The target is an anti-sigma-factor antagonist from Xanthobacteraceae.

Target sequence: MLDIKHATLGDILTVNLTGQLNTLGCGQLGEVLDGWLATGGSNTLIDFAGVTYINSSGLRLLWRHHSLVTGKDGLVVFSSVHYTIFQVFDISGLAHLFQFANTFDEALGRFQPPRTDGSAETA

Its site is largely helical, with nonpolar Leu59, Ile85, Val88 and Ile91 among polar residues such as Ser56, Thr84, Asp90 and Ser92. A loop contributes Tyr53. The binder is a 91-residue minibinder that meets this surface through helices 1 and 3.

Starting binder sequence: DRPLERIQAHMHRKLEKVIRGIKKAIKDFAKHLAETGEKAGIRAFVKIFKGLLKKLEKMMAVAEQFTKEDQIVIQMVYDFVNDIVEEYQNV

Structure prediction before any mutation:
């Protein structure tokens, strides 16, 4: 069972997942992600704090979405990925392609441009 | 108390070796699919993955020698590799 909560924050779709990214859950998540892309959206933040299981269907969905978003010059960030879940990303070879953040707030920071204030420009 | 912790540390290192082997096998398989995809090669990789599943099954048979966190990893890695086998075993 996968519970999906999603909302837009500026130009970012935020998605909070609880439960299992199995074949059934991937169908539901895929509809949310494809719906976002259909609006012209790209930037996606997916919070994994509540995710307890992922299989190959889940990985394929995330990889497909990441590829489509990067093709639009957008960014996908995964937040709060537990160690056990990360092992699946690692053995699949996808860990090096994805952007991870320890917390939801850190993930949000990845979408903000670097701040410039005119100090230490040469440092 | 400490003997169990020592056993679990030893078994964790064994699990790490098996995971590295699985990761290499998946990488080599992905390369085979991208470059040639020949059916005989695919069947050979499926045989390798079935052997890796048997190694994971042996670890599951002595689950108490692993931490609970490692037991979860073993199960998810098993399911992942088994998904590959089921997808390609009838090629």
């Amino acid at each position: 069972m996968l519970d999906i909560k999603h909302a837009t924050l500026g130009d970012i779709l935020t998605v909070n997942l609880t439960g299992q990214l199995n074949t059934l859950g991937c169908g539901q998540l895929g509809e949310v992600l494809d719906g976002w892309l259909a609006t012209g959206g790209s930037n996606t933040l997916i919070d994994f704090a509540g995710v307890t299981y992922i299989n190959s269907s889940g990985l394929r969905l995330l990889w497909r979405h990441h590829s489509l978003v990067t093709g639009k010059d957008g960014l996908v960030v995964f937040s709060s990925v537990h160690y056990t879940i990360f092992q699946v990303f690692d053995i699949s070879g996808l860990a090096h392609l994805f952007q991870f953040a320890n917390t939801f707030d850190e993930a949000l920071g990845r979408f903000q441009p670097p701040r410039t204030d005119g100090s230490a420009e040469t440092a | 108390d400490r003997p169990l912790e020592r056993i679990q540390a030893h078994m964790h290192r064994k699990l790490e070796k098996v995971i590295r082997g699985i990761k290499k096998a998946i990488k080599d398989f992905a390369k085979h699919l991208a470059e040639t995809g020949e059916k005989a090669g695919i069947r050979a990789f499926v045989k390798i993955f079935k052997g890796l599943l048997k190694k994971l099954e042996k670890m599951m048979a002595v689950a108490e020698q692993f931490t609970k966190e490692d037991q979860i990893v073993i199960q998810m890695v098993y399911d992942f590799v088994n998904d590959i086998v089921e997808e390609y075993q009838n090629v």

All structures and effects on binding described here come from computation rather than experiment. Each round mutates the baseline, the best binder so far, and is compared with it.

Q: Does mutating methionine 76 to histidine and glutamate 87 to serine impair binding?

A: Yes, predicted binding is impaired. On helix 3, Met76 rests against the target's Tyr53, Thr84, Ile85 and Val88. Histidine gains a hydrogen bond to the target's Thr52 backbone but gives up Thr84 and Ile85, while serine loses Glu87's salt bridge to target Arg60. Either loss could be responsible.

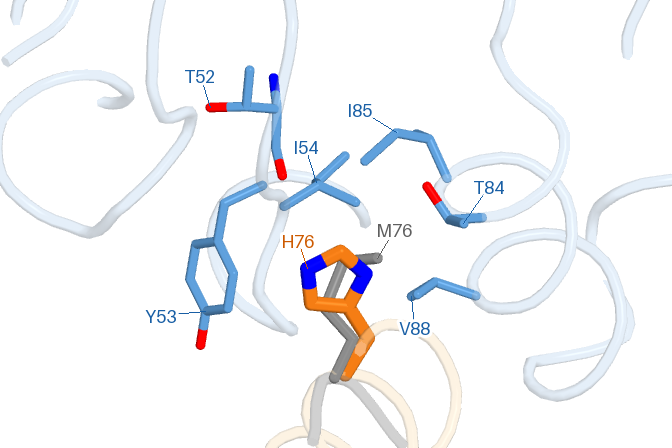
Methionine 76 (gray, old) to histidine (orange, new), with target residues in blue, including Thr52, Tyr53 and Val88. Here and below, any dashes link polar atoms that lie close in one sampled model; only those that persist from model to model count as bonds in the text.

Q: Is valine 73 to glutamine with aspartate 83 to leucine an improvement?

A: No, a large predicted regression, with no reliable placement on the target. In the baseline, Val73 lies against target Thr84 and Gln87, and Asp83 hydrogen-bonds to target Ser56. A leucine side chain cannot make that bond, though either helix 3 mutation may be at fault.

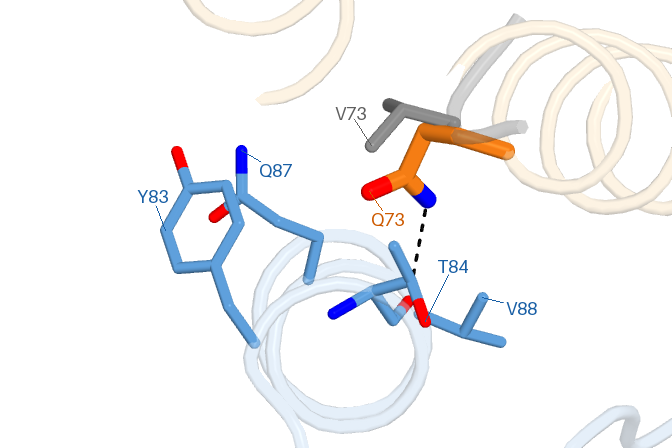
Valine 73 to glutamine, near target Thr84 and Gln87.

Q: How does binding shift, if at all, with methionine 76 to tyrosine?

A: The prediction shifts sharply downward, and the binding arrangement becomes uncertain. A rigid ring with a hydroxyl probably fits poorly where flexible methionine nestles among target Tyr53, Ile85 and Val88.

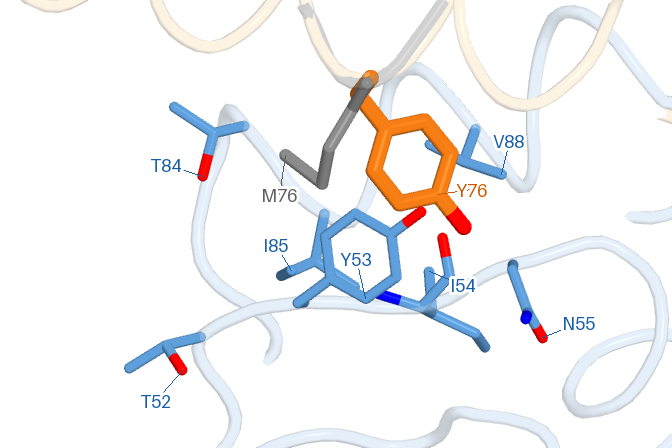
Methionine 76 to tyrosine, overlaid on the baseline pose near target Tyr53, Ile85 and Val88.

Q: Judge phenylalanine 80 to serine with aspartate 83 to proline: does binding drop?

A: Yes, predicted binding drops steeply, and no convincing complex emerges. Serine removes a ring that covers target Ser56, Leu59, Val88, Ile91 and Ser92. Proline removes the group that hydrogen-bonds to Ser56 and may also distort helix 3.

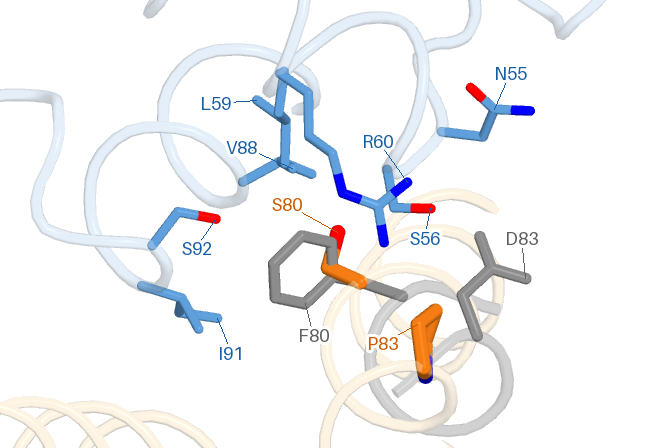
Phenylalanine 80 to serine and aspartate 83 to proline, near target Ser56, Leu59 and Ile91.

Q: Do methionine 76 to glutamine and valine 77 to leucine impair binding?

A: Yes, modelled binding is severely impaired, leaving the binder's position unclear. Glutamine brings a polar amide to a mostly nonpolar patch, and leucine may crowd target Ile91, which Val77 already touches. Their effects cannot be separated.

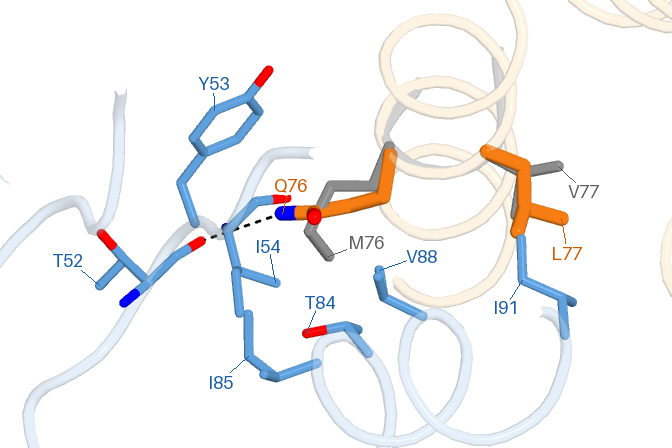
Methionine 76 to glutamine and valine 77 to leucine, near target Tyr53, Val88 and Ile91.

Q: Does lysine 23 to leucine represent an improvement?

A: No, a major computed regression, without a trustworthy bound structure. From helix 1, Lys23 leans on target Ile91 and forms a salt bridge with target Asp90. Leucine offers nonpolar surface but no charge, suggesting that the salt bridge matters.

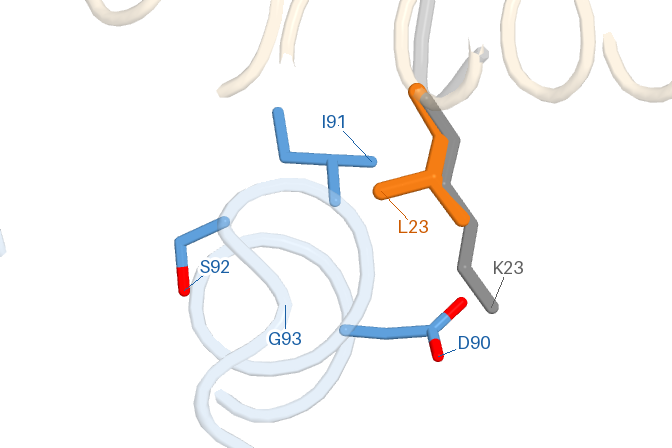
Lysine 23 to leucine, overlaid on the baseline pose near target Asp90 and Ile91.

Q: Can you tell me how binding shifts, if at all, with glutamate 69 to glutamine?

A: It is predicted to shift far downward, with no dependable docking. Glu69, on helix 3, rests against target Tyr83. Glutamine is similar in size but neutral, so charge may matter, although this contact alone does not explain so large a loss.

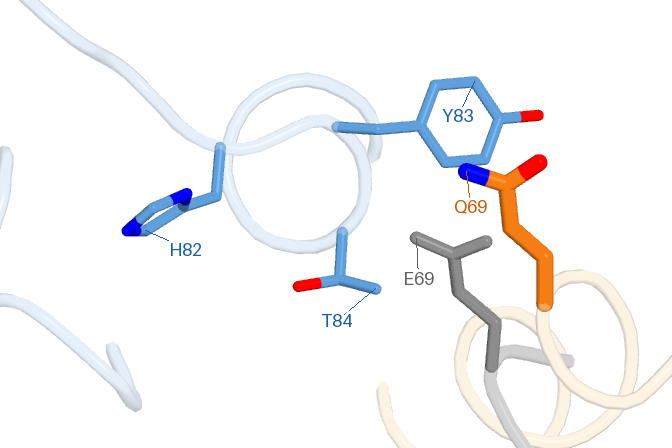
Glutamate 69 to glutamine, near target His82, Tyr83 and Thr84.

Q: Judge methionine 76 to phenylalanine: does binding drop?

A: Yes, computed binding drops. The binder repositions, with the ring against target Asn55, Ser56, Leu59 and Val88. Helix 1 picks up contacts with target Trp63, Gly93 and Leu94, but binder Ile72 and Val73 leave target Thr84, and Val73 also leaves target Gln87. The ring seems to fit only at the expense of this helix 3 packing.

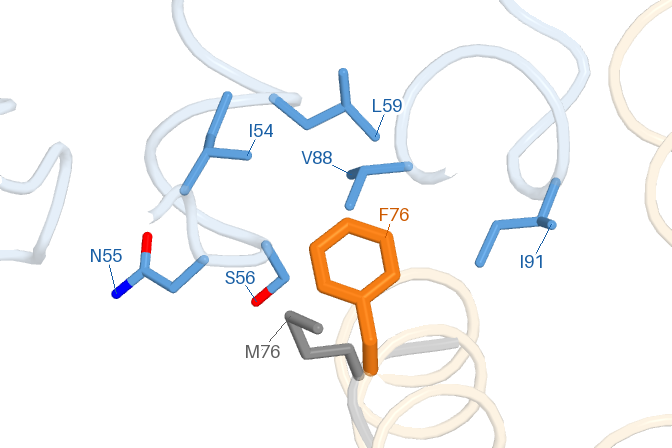
Methionine 76 to phenylalanine, with the old binder overlaid on the new pose near target Ser56, Leu59 and Val88.

Q: Does methionine 76 to isoleucine with aspartate 79 to tryptophan impair binding?

A: Yes, predicted binding is badly impaired, and the complex is poorly defined. Branched isoleucine may lack methionine's reach, while bulky tryptophan replaces the carboxylate that hydrogen-bonds to target Tyr53. The starting design remains the baseline.

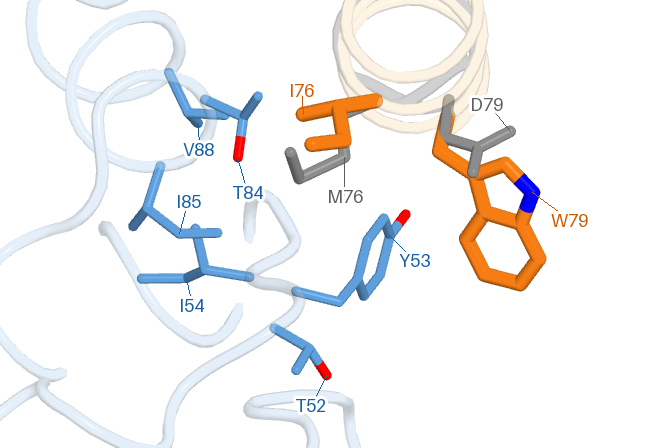
Methionine 76 to isoleucine and aspartate 79 to tryptophan, near target Tyr53, Ile85 and Val88.

Q: Is alanine 30 to lysine an improvement?

A: Yes, a predicted improvement. Ala30, on helix 1, has no steady contact with the target, whereas the longer lysine hydrogen-bonds to the backbone of target Ser92. That bond apparently outweighs the packing lost between binder Asp79 and target Tyr53, and between binder Phe80 and target Val88. Lys30 joins the baseline.

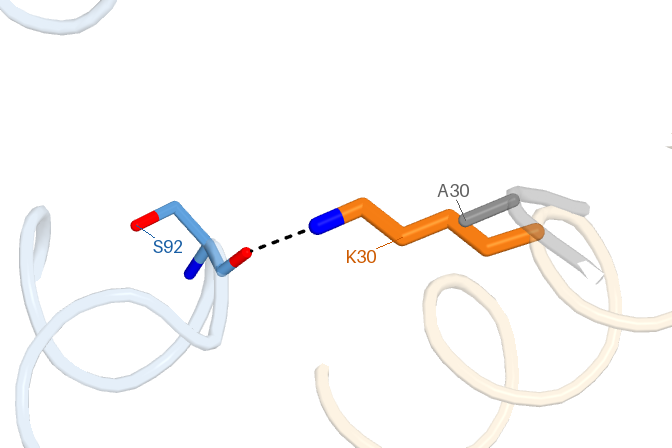
Alanine 30 to lysine, near target Ser92.

Q: Which way, if any, does binding shift with isoleucine 22 to leucine?

A: It shifts downward in the prediction. On helix 1, Ile22 only grazes target Ile91, while leucine settles against it. Binder Glu69 also gains contact with target Thr84, but Phe80 loses target Ser56. These changes do not clearly explain the decline, and Ile22 stays.

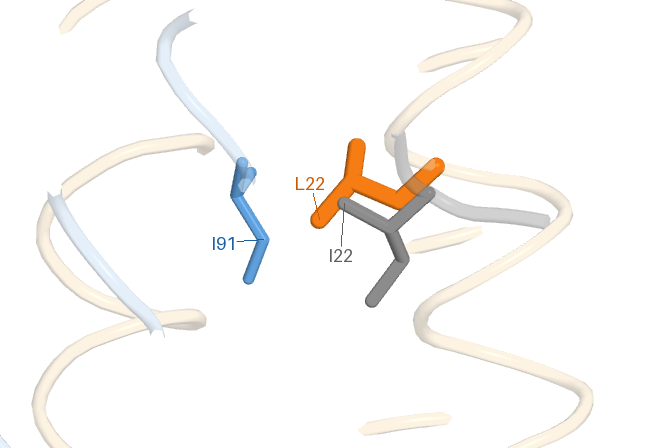
Isoleucine 22 to leucine, near target Ile91.

Q: Judge glutamate 69 to phenylalanine with phenylalanine 80 to aspartate: does binding drop?

A: Yes, modelled binding drops heavily, with no credible placement. Position 69 loses its charge beside target Tyr83, while position 80 trades its ring for a charge facing target Leu59 and Ile91. Burying a carboxylate there is probably costly, though both mutations may contribute.

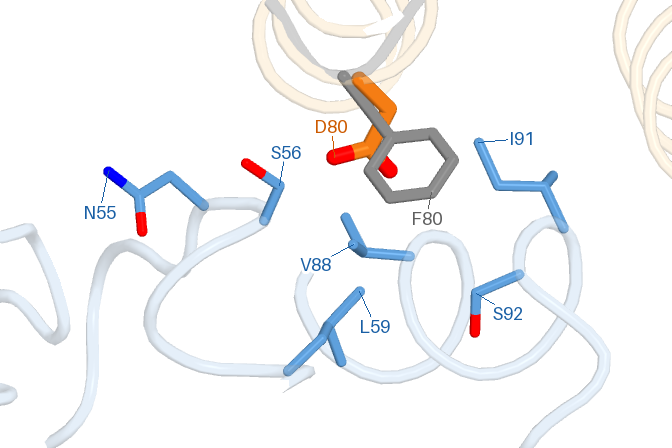
Phenylalanine 80 to aspartate, overlaid on the baseline pose near target Leu59, Val88 and Ile91.

Q: Do isoleucine 19 to leucine and glutamate 69 to aspartate impair binding?

A: No, they improve predicted binding. Both old residues merely brush the target in the current baseline. Leu19, on helix 1, now sits against target Ile91, and Asp69 meets target Tyr83 and Thr84 while keeping the negative charge. Either closer fit could help, and both mutations are carried forward.

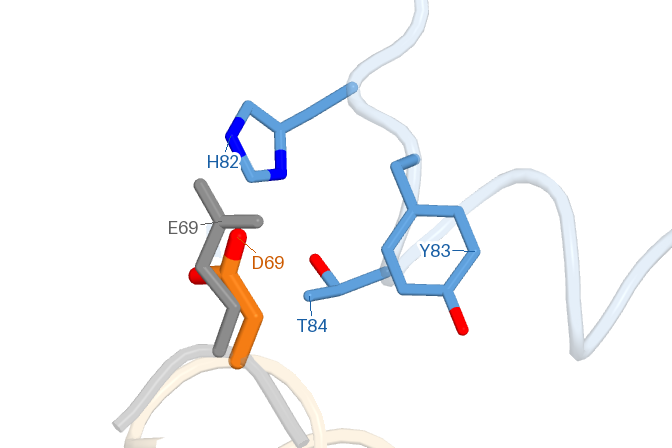
Glutamate 69 to aspartate, near target His82, Tyr83 and Thr84.

Q: Is histidine 12 to valine with phenylalanine 80 to aspartate an improvement?

A: No, a severe predicted regression, leaving the bound structure in doubt. His12, on helix 1, only skims target Tyr83. Losing Phe80's cover over target Leu59 and Ile91 is thus the likelier cause, though that mutation is not tested alone.

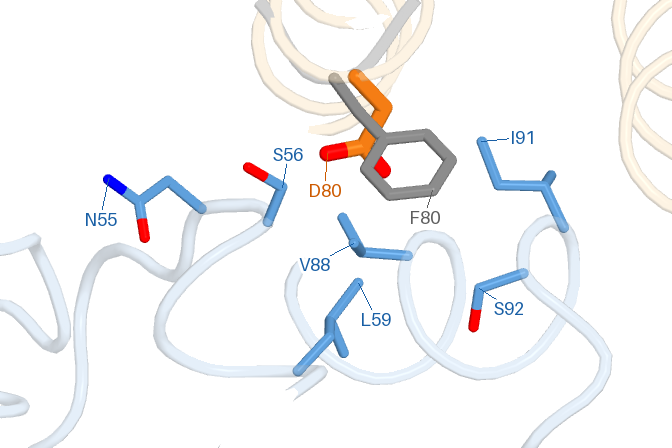
Phenylalanine 80 to aspartate, overlaid on the baseline pose near target Leu59, Ile91 and Ser92.

Q: How does binding shift, if at all, with lysine 23 to histidine?

A: Computed binding shifts far downward. Histidine still touches target Ile91 but, being shorter and mostly neutral, loses the salt bridge and packing with target Asp90. Like leucine at this position, it points to the value of the charge pair.

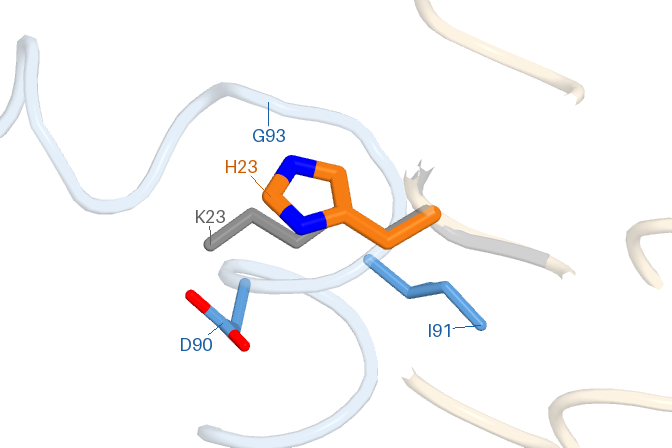
Lysine 23 to histidine, near target Asp90 and Ile91.

Q: Judge isoleucine 26 to valine with valine 77 to alanine: does binding drop?

A: No, predicted binding climbs. Both old side chains press on target Ile91. Val26, on helix 1, meets target Ser92 instead, and Ala77 hardly reaches Ile91. Binder Ile22 now settles onto Ile91, while Phe80 loses target Ser56. Smaller side chains may let the helices seat better, though neither mutation can be credited alone. Both enter the baseline.

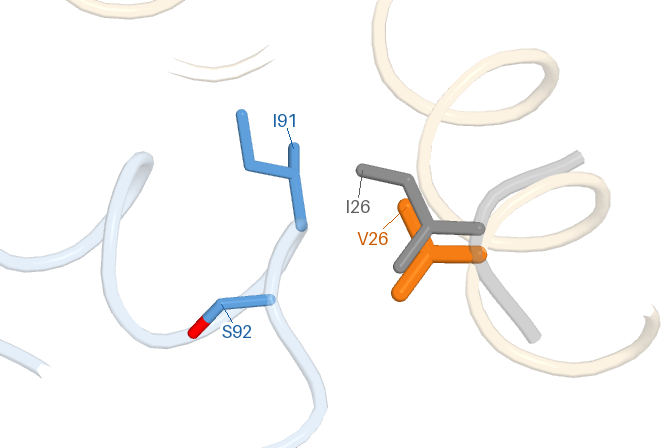
Isoleucine 26 to valine, near target Ile91 and Ser92.

Q: Does arginine 2 to threonine impair binding?

A: No; predicted binding is left essentially intact. Neither residue at this loop position makes steady contact with the target, and the baseline keeps Arg2.

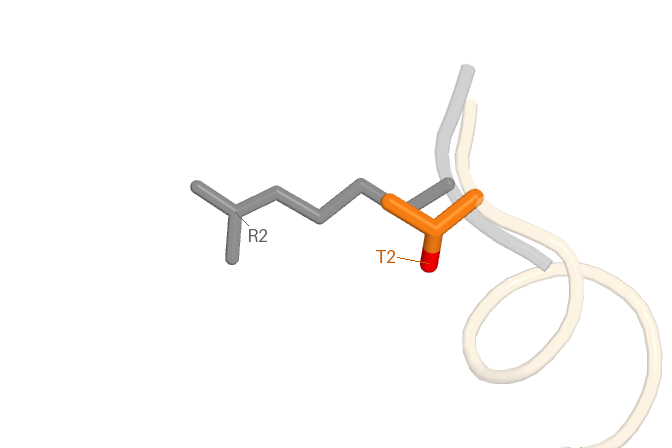
Arginine 2 to threonine, with no target residue close enough to draw.

The best design overall carries isoleucine 19 to leucine, isoleucine 26 to valine, alanine 30 to lysine, glutamate 69 to aspartate and valine 77 to alanine. It is predicted to bind far better than the start, with a confidently modelled interface.

Final binder sequence: DRPLERIQAHMHRKLEKVLRGIKKAVKDFKKHLAETGEKAGIRAFVKIFKGLLKKLEKMMAVAEQFTKDDQIVIQMAYDFVNDIVEEYQNV

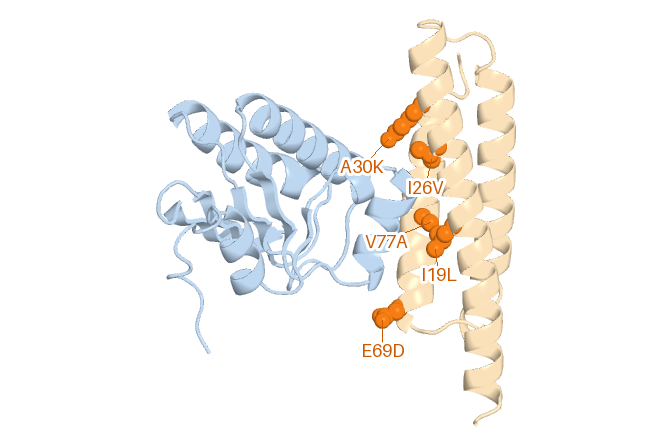
The final complex, with the target pale blue, the binder pale orange and side chains that differ from the start as orange spheres.

The predictions favor a binder that surrounds target Ile91 with nonpolar surface and anchors it with polar bonds. On helix 1, Leu19 and Ile22 meet Ile91, and Val26 meets target Ser92. Long, positive side chains suit positions 23 and 30, reaching target Asp90 and the Ser92 backbone respectively.

On helix 3, they favor flexible Met76 among target Tyr53, Ile85 and Val88, and aromatic Phe80 over target Leu59 and Ile91. Ile72, Val73 and an acidic residue at 69 cover target Thr84, while Asp79 and Asp83 hydrogen-bond to target Tyr53 and Ser56. Small Ala77 does well alongside Val26.

The predictions argue against rings at binder position 76, neutral replacements at 23 or 69, and leucine at 22. On the evidence of paired mutations only, they also discourage polar residues at 76 or 80 and the loss of Asp79 or Asp83.